Student: The target is a DUF1772 domain-containing protein from Xylariales, and its site is a stretch of helices rich in aliphatic and aromatic side chains. How does a binder get a specific grip on so oily a surface?

Target sequence: MASGAFLDPLTLLRVAPLVTSTASLVIATDSHIFLSSLISLRQQRAKVNELAPRYFEAFFWKGLPEVLVTFGLSIAFGLTNTYSKPTAASWAWYAGGSALSLVHFAFVPKIMWRVKDAIEAKAEPNGEASEAIGRWLGVHYVRMALSDFPAWTCFLVAALKALKSV

Starting binder, an 81-residue minibinder: MIKKVLKERRKRTPEFRRIRRILRRIERRLENSEDKNSEKTKKKLEIVRKMLFPLKFMEIGYFFVTDVLLLILILIKIILR

Folding the sequences together gives this model.
Amino acid sequence: MASGAFLDPLTLLRVAPLVTSTASLVIATDSHIFLSSLISLRQQRAKVNELAPRYFEAFFWKGLPEVLVTFGLSIAFGLTNTYSKPTAASWAWYAGGSALSLVHFAFVPKIMWRVKDAIEAKAEPNGEASEAIGRWLGVHYVRMALSDFPAWTCFLVAALKALKSV
Amino acid sequence: MIKKVLKERRKRTPEFRRIRRILRRIERRLENSEDKNSEKTKKKLEIVRKMLFPLKFMEIGYFFVTDVLLLILILIKIILR
Repeated sequence: MASGAFLDPLTLLRVAPLVTSTASLVIATDSHIFLSSLISLRQQRAKVNELAPRYFEAFFWKGLPEVLVTFGLSIAFGLTNTYSKPTAASWAWYAGGSALSLVHFAFVPKIMWRVKDAIEAKAEPNGEASEAIGRWLGVHYVRMALSDFPAWTCFLVAALKALKSV
Repeated sequence: MIKKVLKERRKRTPEFRRIRRILRRIERRLENSEDKNSEKTKKKLEIVRKMLFPLKFMEIGYFFVTDVLLLILILIKIILR
């Protein structure tokens, strides 16, 4: 269709995992920024340790749907593109992006205990809530480096190659 | 195949709830027992609590995987015919 108002559904499918993985990457980096900023408040460390376990609990359960929706869409769109009419140039990039998105969830056995430690930390001035969140941030950072960013890169390359062959 | 995935999900939901309910009942019984401070009771309580936390993630993971599968099937049907 030559109308400027609506894109071809197949063209939208080619770009869709890039769009959803961009959203998931922003969510991941913002999560890191907000939590690292919270635990970096040295002059307010006593107050941070008092509130952080309840704050992290709220953050995690409110944020989990965002992660599941954006990664679920990225994986679904990525795998659908892999099985559709792929060119040799773009096929591997969609498959790689999908696999790297799945790596995000390979961290669950390790990161879930960091979540538990942060939520169950004692909410007291001399408690270990800031340290527990710091350990979560460490695992999250490695997860972003090995999964979130590389998956986004793969979907970017895949979309560029798919659209170039038009 | 979409109906099949939805039927299996409906079947599994009560199973996850039942297992959690049993473990929480055991947890409460151990917390309220006369020998709750014994080393044996504390070890049992630790085991039960260690089982409860991953069970929640297993339930979430199951529904996530089936949701992704449903999305792929819908995308194939609507966009790829």

Tutor: It has to match both shape and chemistry, here using its second helix. All the structures and outcomes we discuss are computed, not measured.

Student: Each trial changes the current lead, initially the starting binder. Should I prioritize Phe64Leu/Leu80Ile?

Tutor: No, predicted binding falls sharply. Binder Phe64 rests against target Leu68, Gly72 and Phe105, and binder Leu80 against target Thr80 and Ser84. The variant has no reliable pose, and either change could be responsible.

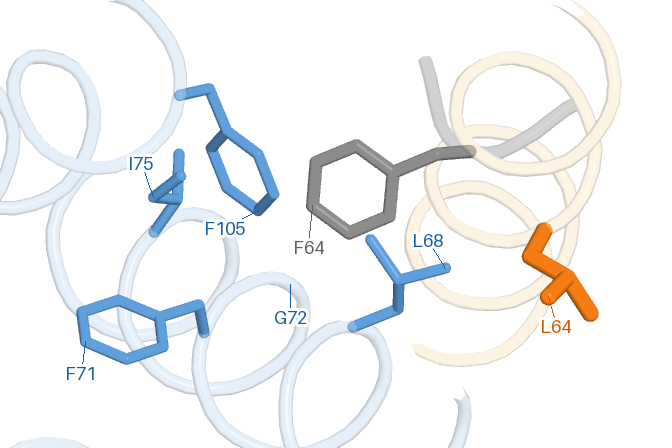
Phe64Leu near target Leu68, Gly72 and Phe105, with the old side chain gray, the new one orange and target residues blue. These views use one predicted model apiece and draw its polar contacts as dashes; the text counts only contacts that most of the models share.

Student: What does Phe53Ile do to affinity?

Tutor: Predicted affinity decreases greatly. The binder's ring lies against target Met112 and Lys116, and with isoleucine no dependable complex emerges. Both residues are hydrophobic, so the ring's broad, flat face probably matters.

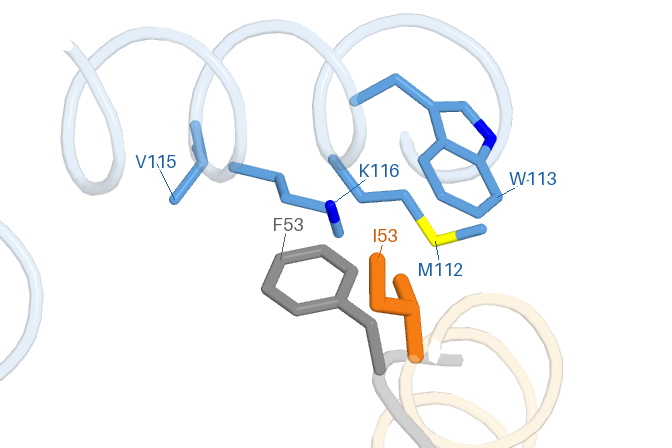
Phe53Ile, overlaid on the earlier pose, with target Met112, Trp113, Val115 and Lys116.

Student: Should Lys50Asp be avoided?

Tutor: No, it boosts predicted binding and joins the current lead. Binder Lys50 only grazes target Trp113, whereas aspartate forms a salt bridge with target Lys116. Offering that lysine an opposite charge likely explains the gain.

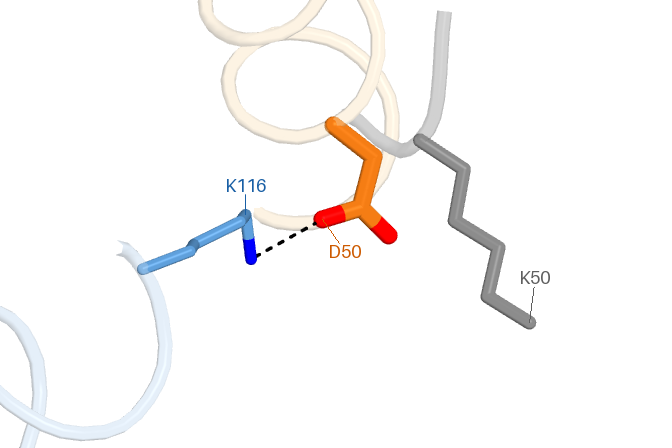
Lys50Asp beside target Lys116.

Student: Does Phe53Glu/Lys56Met deserve priority?

Tutor: No, expected binding falls steeply. In the current lead, Phe53 covers target Met112, Val115 and Lys116, while Lys56 leans on target Trp61. The variant cannot be placed with confidence. Putting a charge where the ring sat is plausibly costly, but this pair cannot separate the effects.

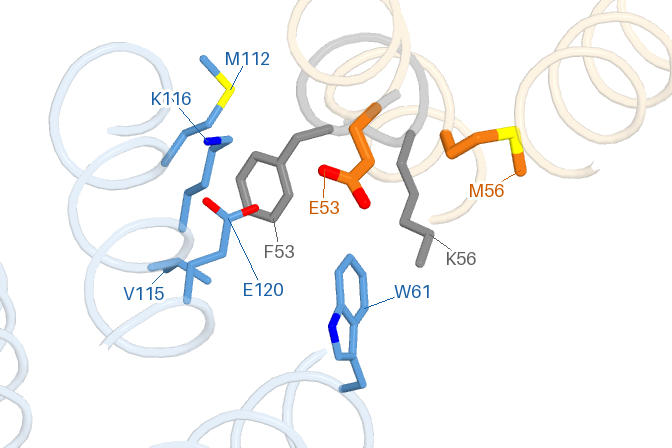
Phe53Glu/Lys56Met, overlaid on the earlier pose, with target Trp61, Met112, Val115 and Lys116.

Student: Evaluate the effect of Ile60Lys/Ile76Leu.

Tutor: Modelled affinity decreases greatly. Binder Ile60 touches target Trp61 and Leu64, and binder Ile76 meets target Tyr83; after the changes, the pose is uncertain. Burying lysine's charge among nonpolar groups is the likelier problem, though neither change is isolated.

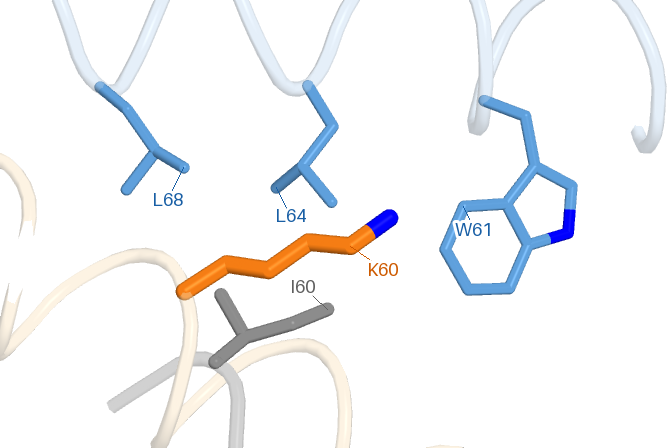
Ile60Lys with target Trp61, Leu64 and Leu68.

Student: Should I avoid Phe64Ile?

Tutor: Yes, predicted binding drops sharply, leaving no trustworthy pose. The binder's ring spans target Leu68, Gly72 and Phe105. Glycine has no side chain, so it probably leaves a hollow that a ring fills better than a shorter, branched group. That would also fit the earlier trial with leucine here.

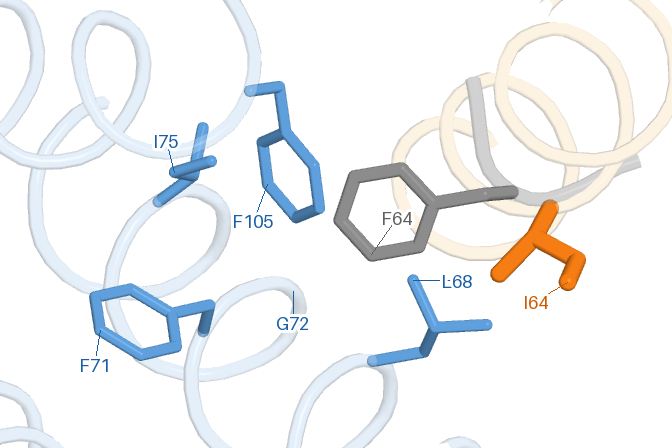
Phe64Ile among target Leu68, Phe71, Gly72, Ile75 and Phe105.

Student: Should I prioritize Lys56Met on its own?

Tutor: No, predicted binding falls. Methionine still lies against target Trp61, as lysine does, but binder Phe53 loses target Val115 and binder Val68 loses target Ile75. Binder Arg49 gains a salt bridge with target Glu120 while nearing the like charge of target Lys116. The loss is milder than with Phe53Glu/Lys56Met, suggesting that the glutamate adds harm in that pair.

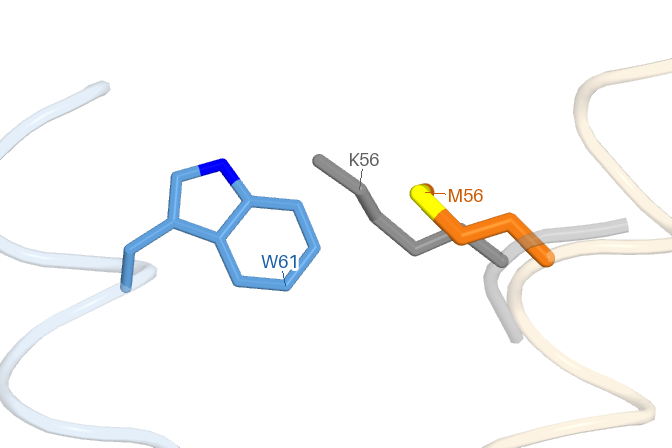
Lys56Met beside target Trp61.

Student: How does Leu71Asp affect affinity?

Tutor: Computed affinity decreases greatly. Binder Leu71 sits against target Leu73 and Ala76, and the aspartate variant finds no convincing placement. Those neighbours presumably cannot repay the cost of stripping water from a carboxylate.

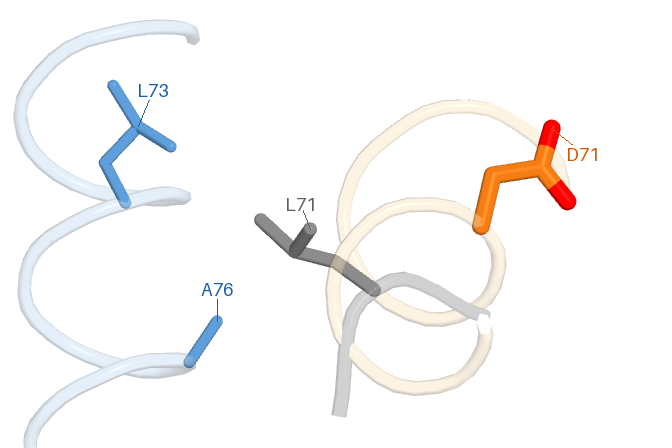
Leu71Asp with target Leu73 and Ala76.

Student: Is Lys56Glu one to avoid?

Tutor: Yes, expected binding drops steeply. Binder Lys56 lies along target Trp61, while glutamate gives no reliable pose. Tryptophan's electron-rich face attracts cations, which may be why both neutral methionine and negative glutamate fare worse.

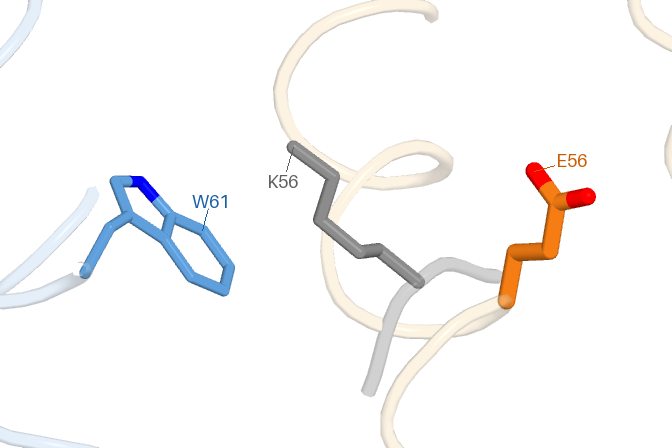
Lys56Glu, overlaid on the earlier pose, beside target Trp61.

Student: Should Leu75Phe be a priority?

Tutor: No, predicted binding falls a long way. Binder Leu75 nestles among target Ala76, Phe77 and Thr80, and with phenylalanine the arrangement becomes uncertain. The space probably suits leucine but not a larger, rigid ring.

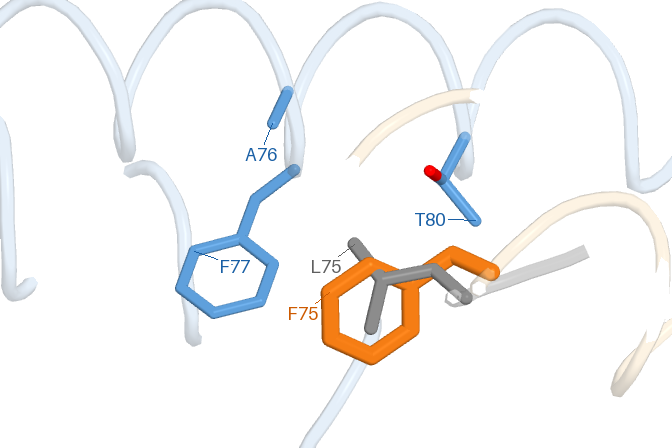
Leu75Phe among target Ala76, Phe77 and Thr80.

Student: Evaluate Ile72Ser/Leu75Tyr.

Tutor: Predicted affinity decreases greatly, with no dependable complex. Binder Ile72 contacts target Ala76 and Leu79, next to the niche holding binder Leu75. Tyrosine may crowd that niche as phenylalanine seems to, and serine offers less nonpolar surface, but their shares are unknown.

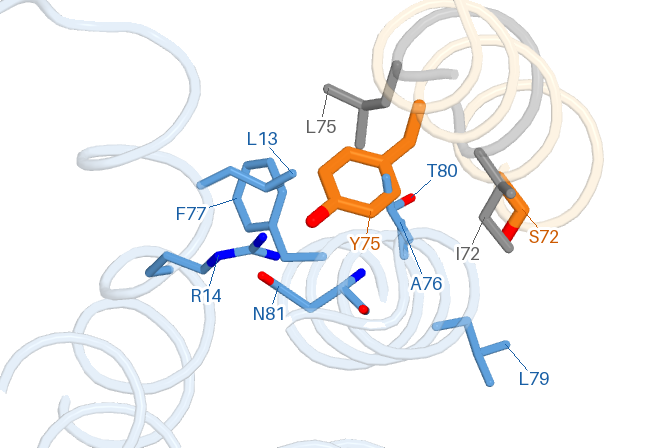
Ile72Ser/Leu75Tyr, overlaid on the earlier pose, with target Ala76, Phe77, Leu79 and Thr80.

Student: Should Pro54Ala be avoided?

Tutor: No, it improves predicted binding, so the current lead now carries it alongside Lys50Asp. Binder Pro54 presses on target Trp113; alanine only brushes Trp113 and Met112, but binder Phe53 now reaches Trp113. Proline lacks the backbone NH that a helix uses for hydrogen bonding, so alanine may let the helix settle and seat the neighbouring ring better.

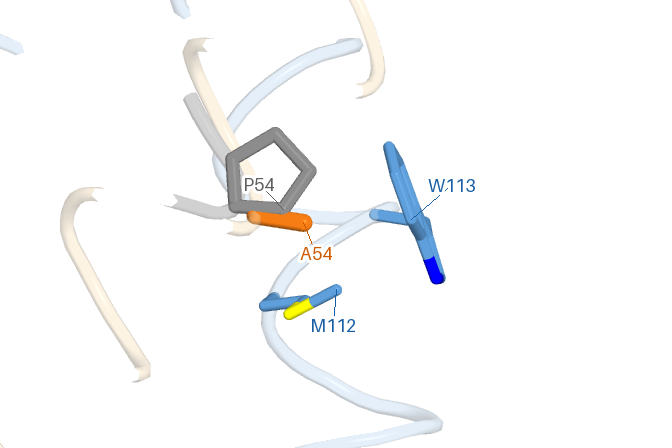
Pro54Ala near target Met112 and Trp113.

Student: Would you prioritize Phe57Lys?

Tutor: No, modelled binding falls sharply. Binder Phe57 sits in a cluster with target Phe60, Trp61 and Met112, and lysine yields no credible pose. A slender, charged chain probably cannot replace the ring's nonpolar bulk.

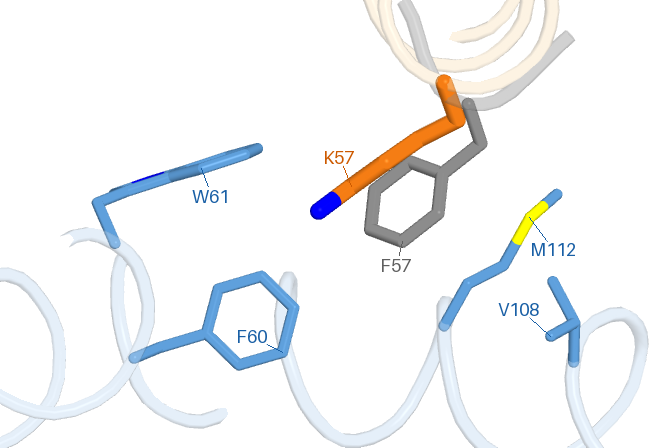
Phe57Lys, overlaid on the earlier pose, with target Phe60, Trp61, Val108 and Met112.

Student: What is the effect of Lys56Phe on affinity?

Tutor: Predicted affinity decreases greatly. Phenylalanine might seem a natural partner for target Trp61, yet the binder can no longer be placed reliably. Methionine, glutamate and phenylalanine all lack lysine's positive charge, which points to that charge, perhaps together with its long, flexible stem.

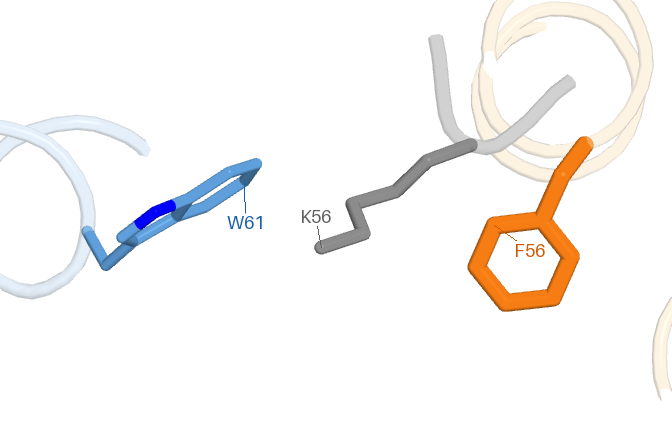
Lys56Phe, overlaid on the earlier pose, beside target Trp61.

Student: Should I steer clear of Val68Tyr?

Tutor: Yes, predicted binding drops sharply. Binder Val68 fits against target Gly72, Ile75 and Ala76. Tyrosine instead touches target Gly72 and Leu73 and hydrogen-bonds to the backbone of target Leu68 and Val69. Meanwhile binder Leu71, Leu75 and Leu80 lose target Leu73, Ala76 and Ser84, respectively. The bulky ring seems to disturb more packing than its hydrogen bonds repay.

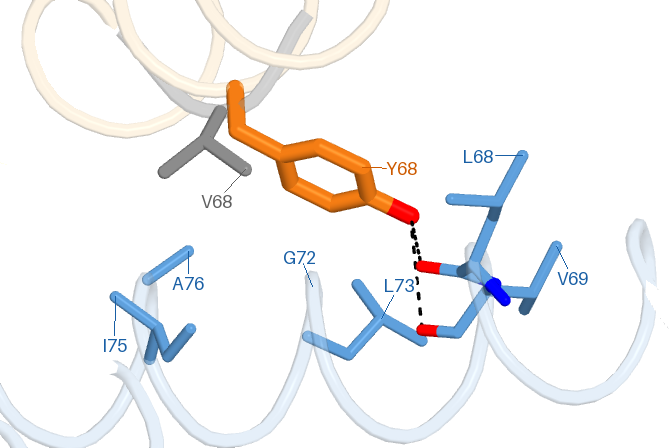
Val68Tyr with target Leu68, Val69, Gly72, Leu73, Ile75 and Ala76.

Student: Should I prioritize Gly61Met/Ile72Thr?

Tutor: Yes, predicted binding rises, and both changes enter the current lead. Binder Gly61 has no steady contact, whereas methionine reaches target Phe105 and Val108, and binder Phe57 also gains Val108. Threonine keeps isoleucine's contact with target Leu79 but not Ala76, and binder Leu71 loses target Leu73. Methionine filling an empty space is an appealing explanation, but neither change is tested alone.

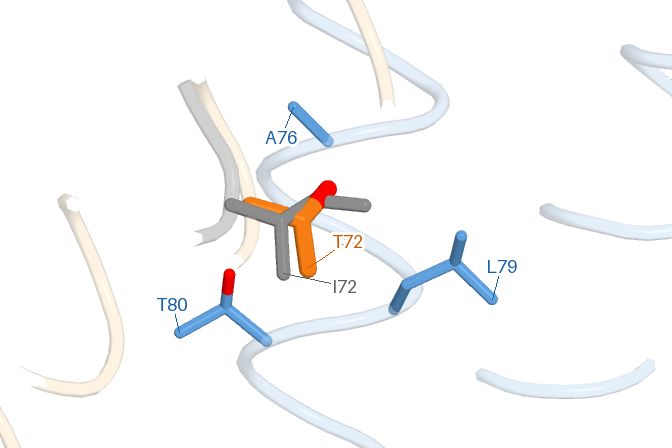
Ile72Thr with target Ala76, Leu79 and Thr80.

Student: Which design is best overall?

Tutor: The one carrying Lys50Asp/Pro54Ala/Gly61Met/Ile72Thr. It is predicted to bind far better than the starting binder, and its interface is modelled with confidence.

Final sequence: MIKKVLKERRKRTPEFRRIRRILRRIERRLENSEDKNSEKTKKKLEIVRDMLFALKFMEIMYFFVTDVLLLTLILIKIILR

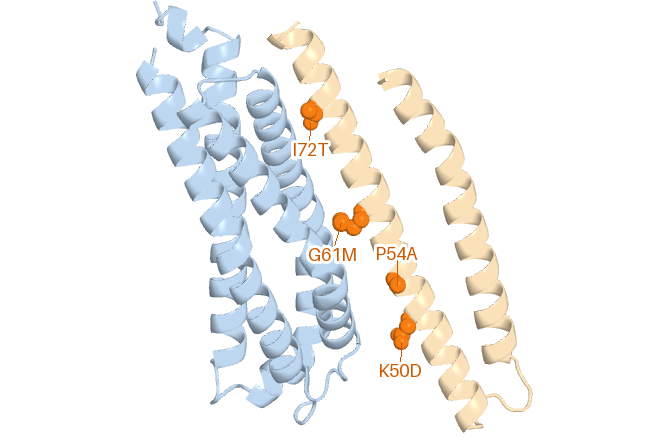
The final complex, with the target pale blue, the binder pale orange and side chains that differ from the start as orange spheres.

Student: So what does this target want from a binder?

Tutor: The predictions favor a helix with a closely fitted nonpolar face. Binder Phe53, Phe57 and Phe64 carry one stretch, setting their rings against target Met112 and Trp113, Phe60 and Trp61, and Gly72 and Phe105, respectively. Farther along, around target Ala76, they favor the aliphatic Val68, Leu71 and Leu75 of the binder. Binder Ile60, Ile76 and Leu80 add packing, though they are changed only in pairs.

Two binder charges appear useful: Asp50 facing target Lys116, and Lys56 beside target Trp61. The predictions also favor helix-friendly alanine over proline at binder position 54, and methionine at 61 together with threonine at 72.

In the binder, they argue against swapping the rings at 53 and 64 for branched aliphatic groups, placing lysine at 57 or aspartate at 71, giving up the lysine at 56, and forcing aromatic rings into 68 or 75.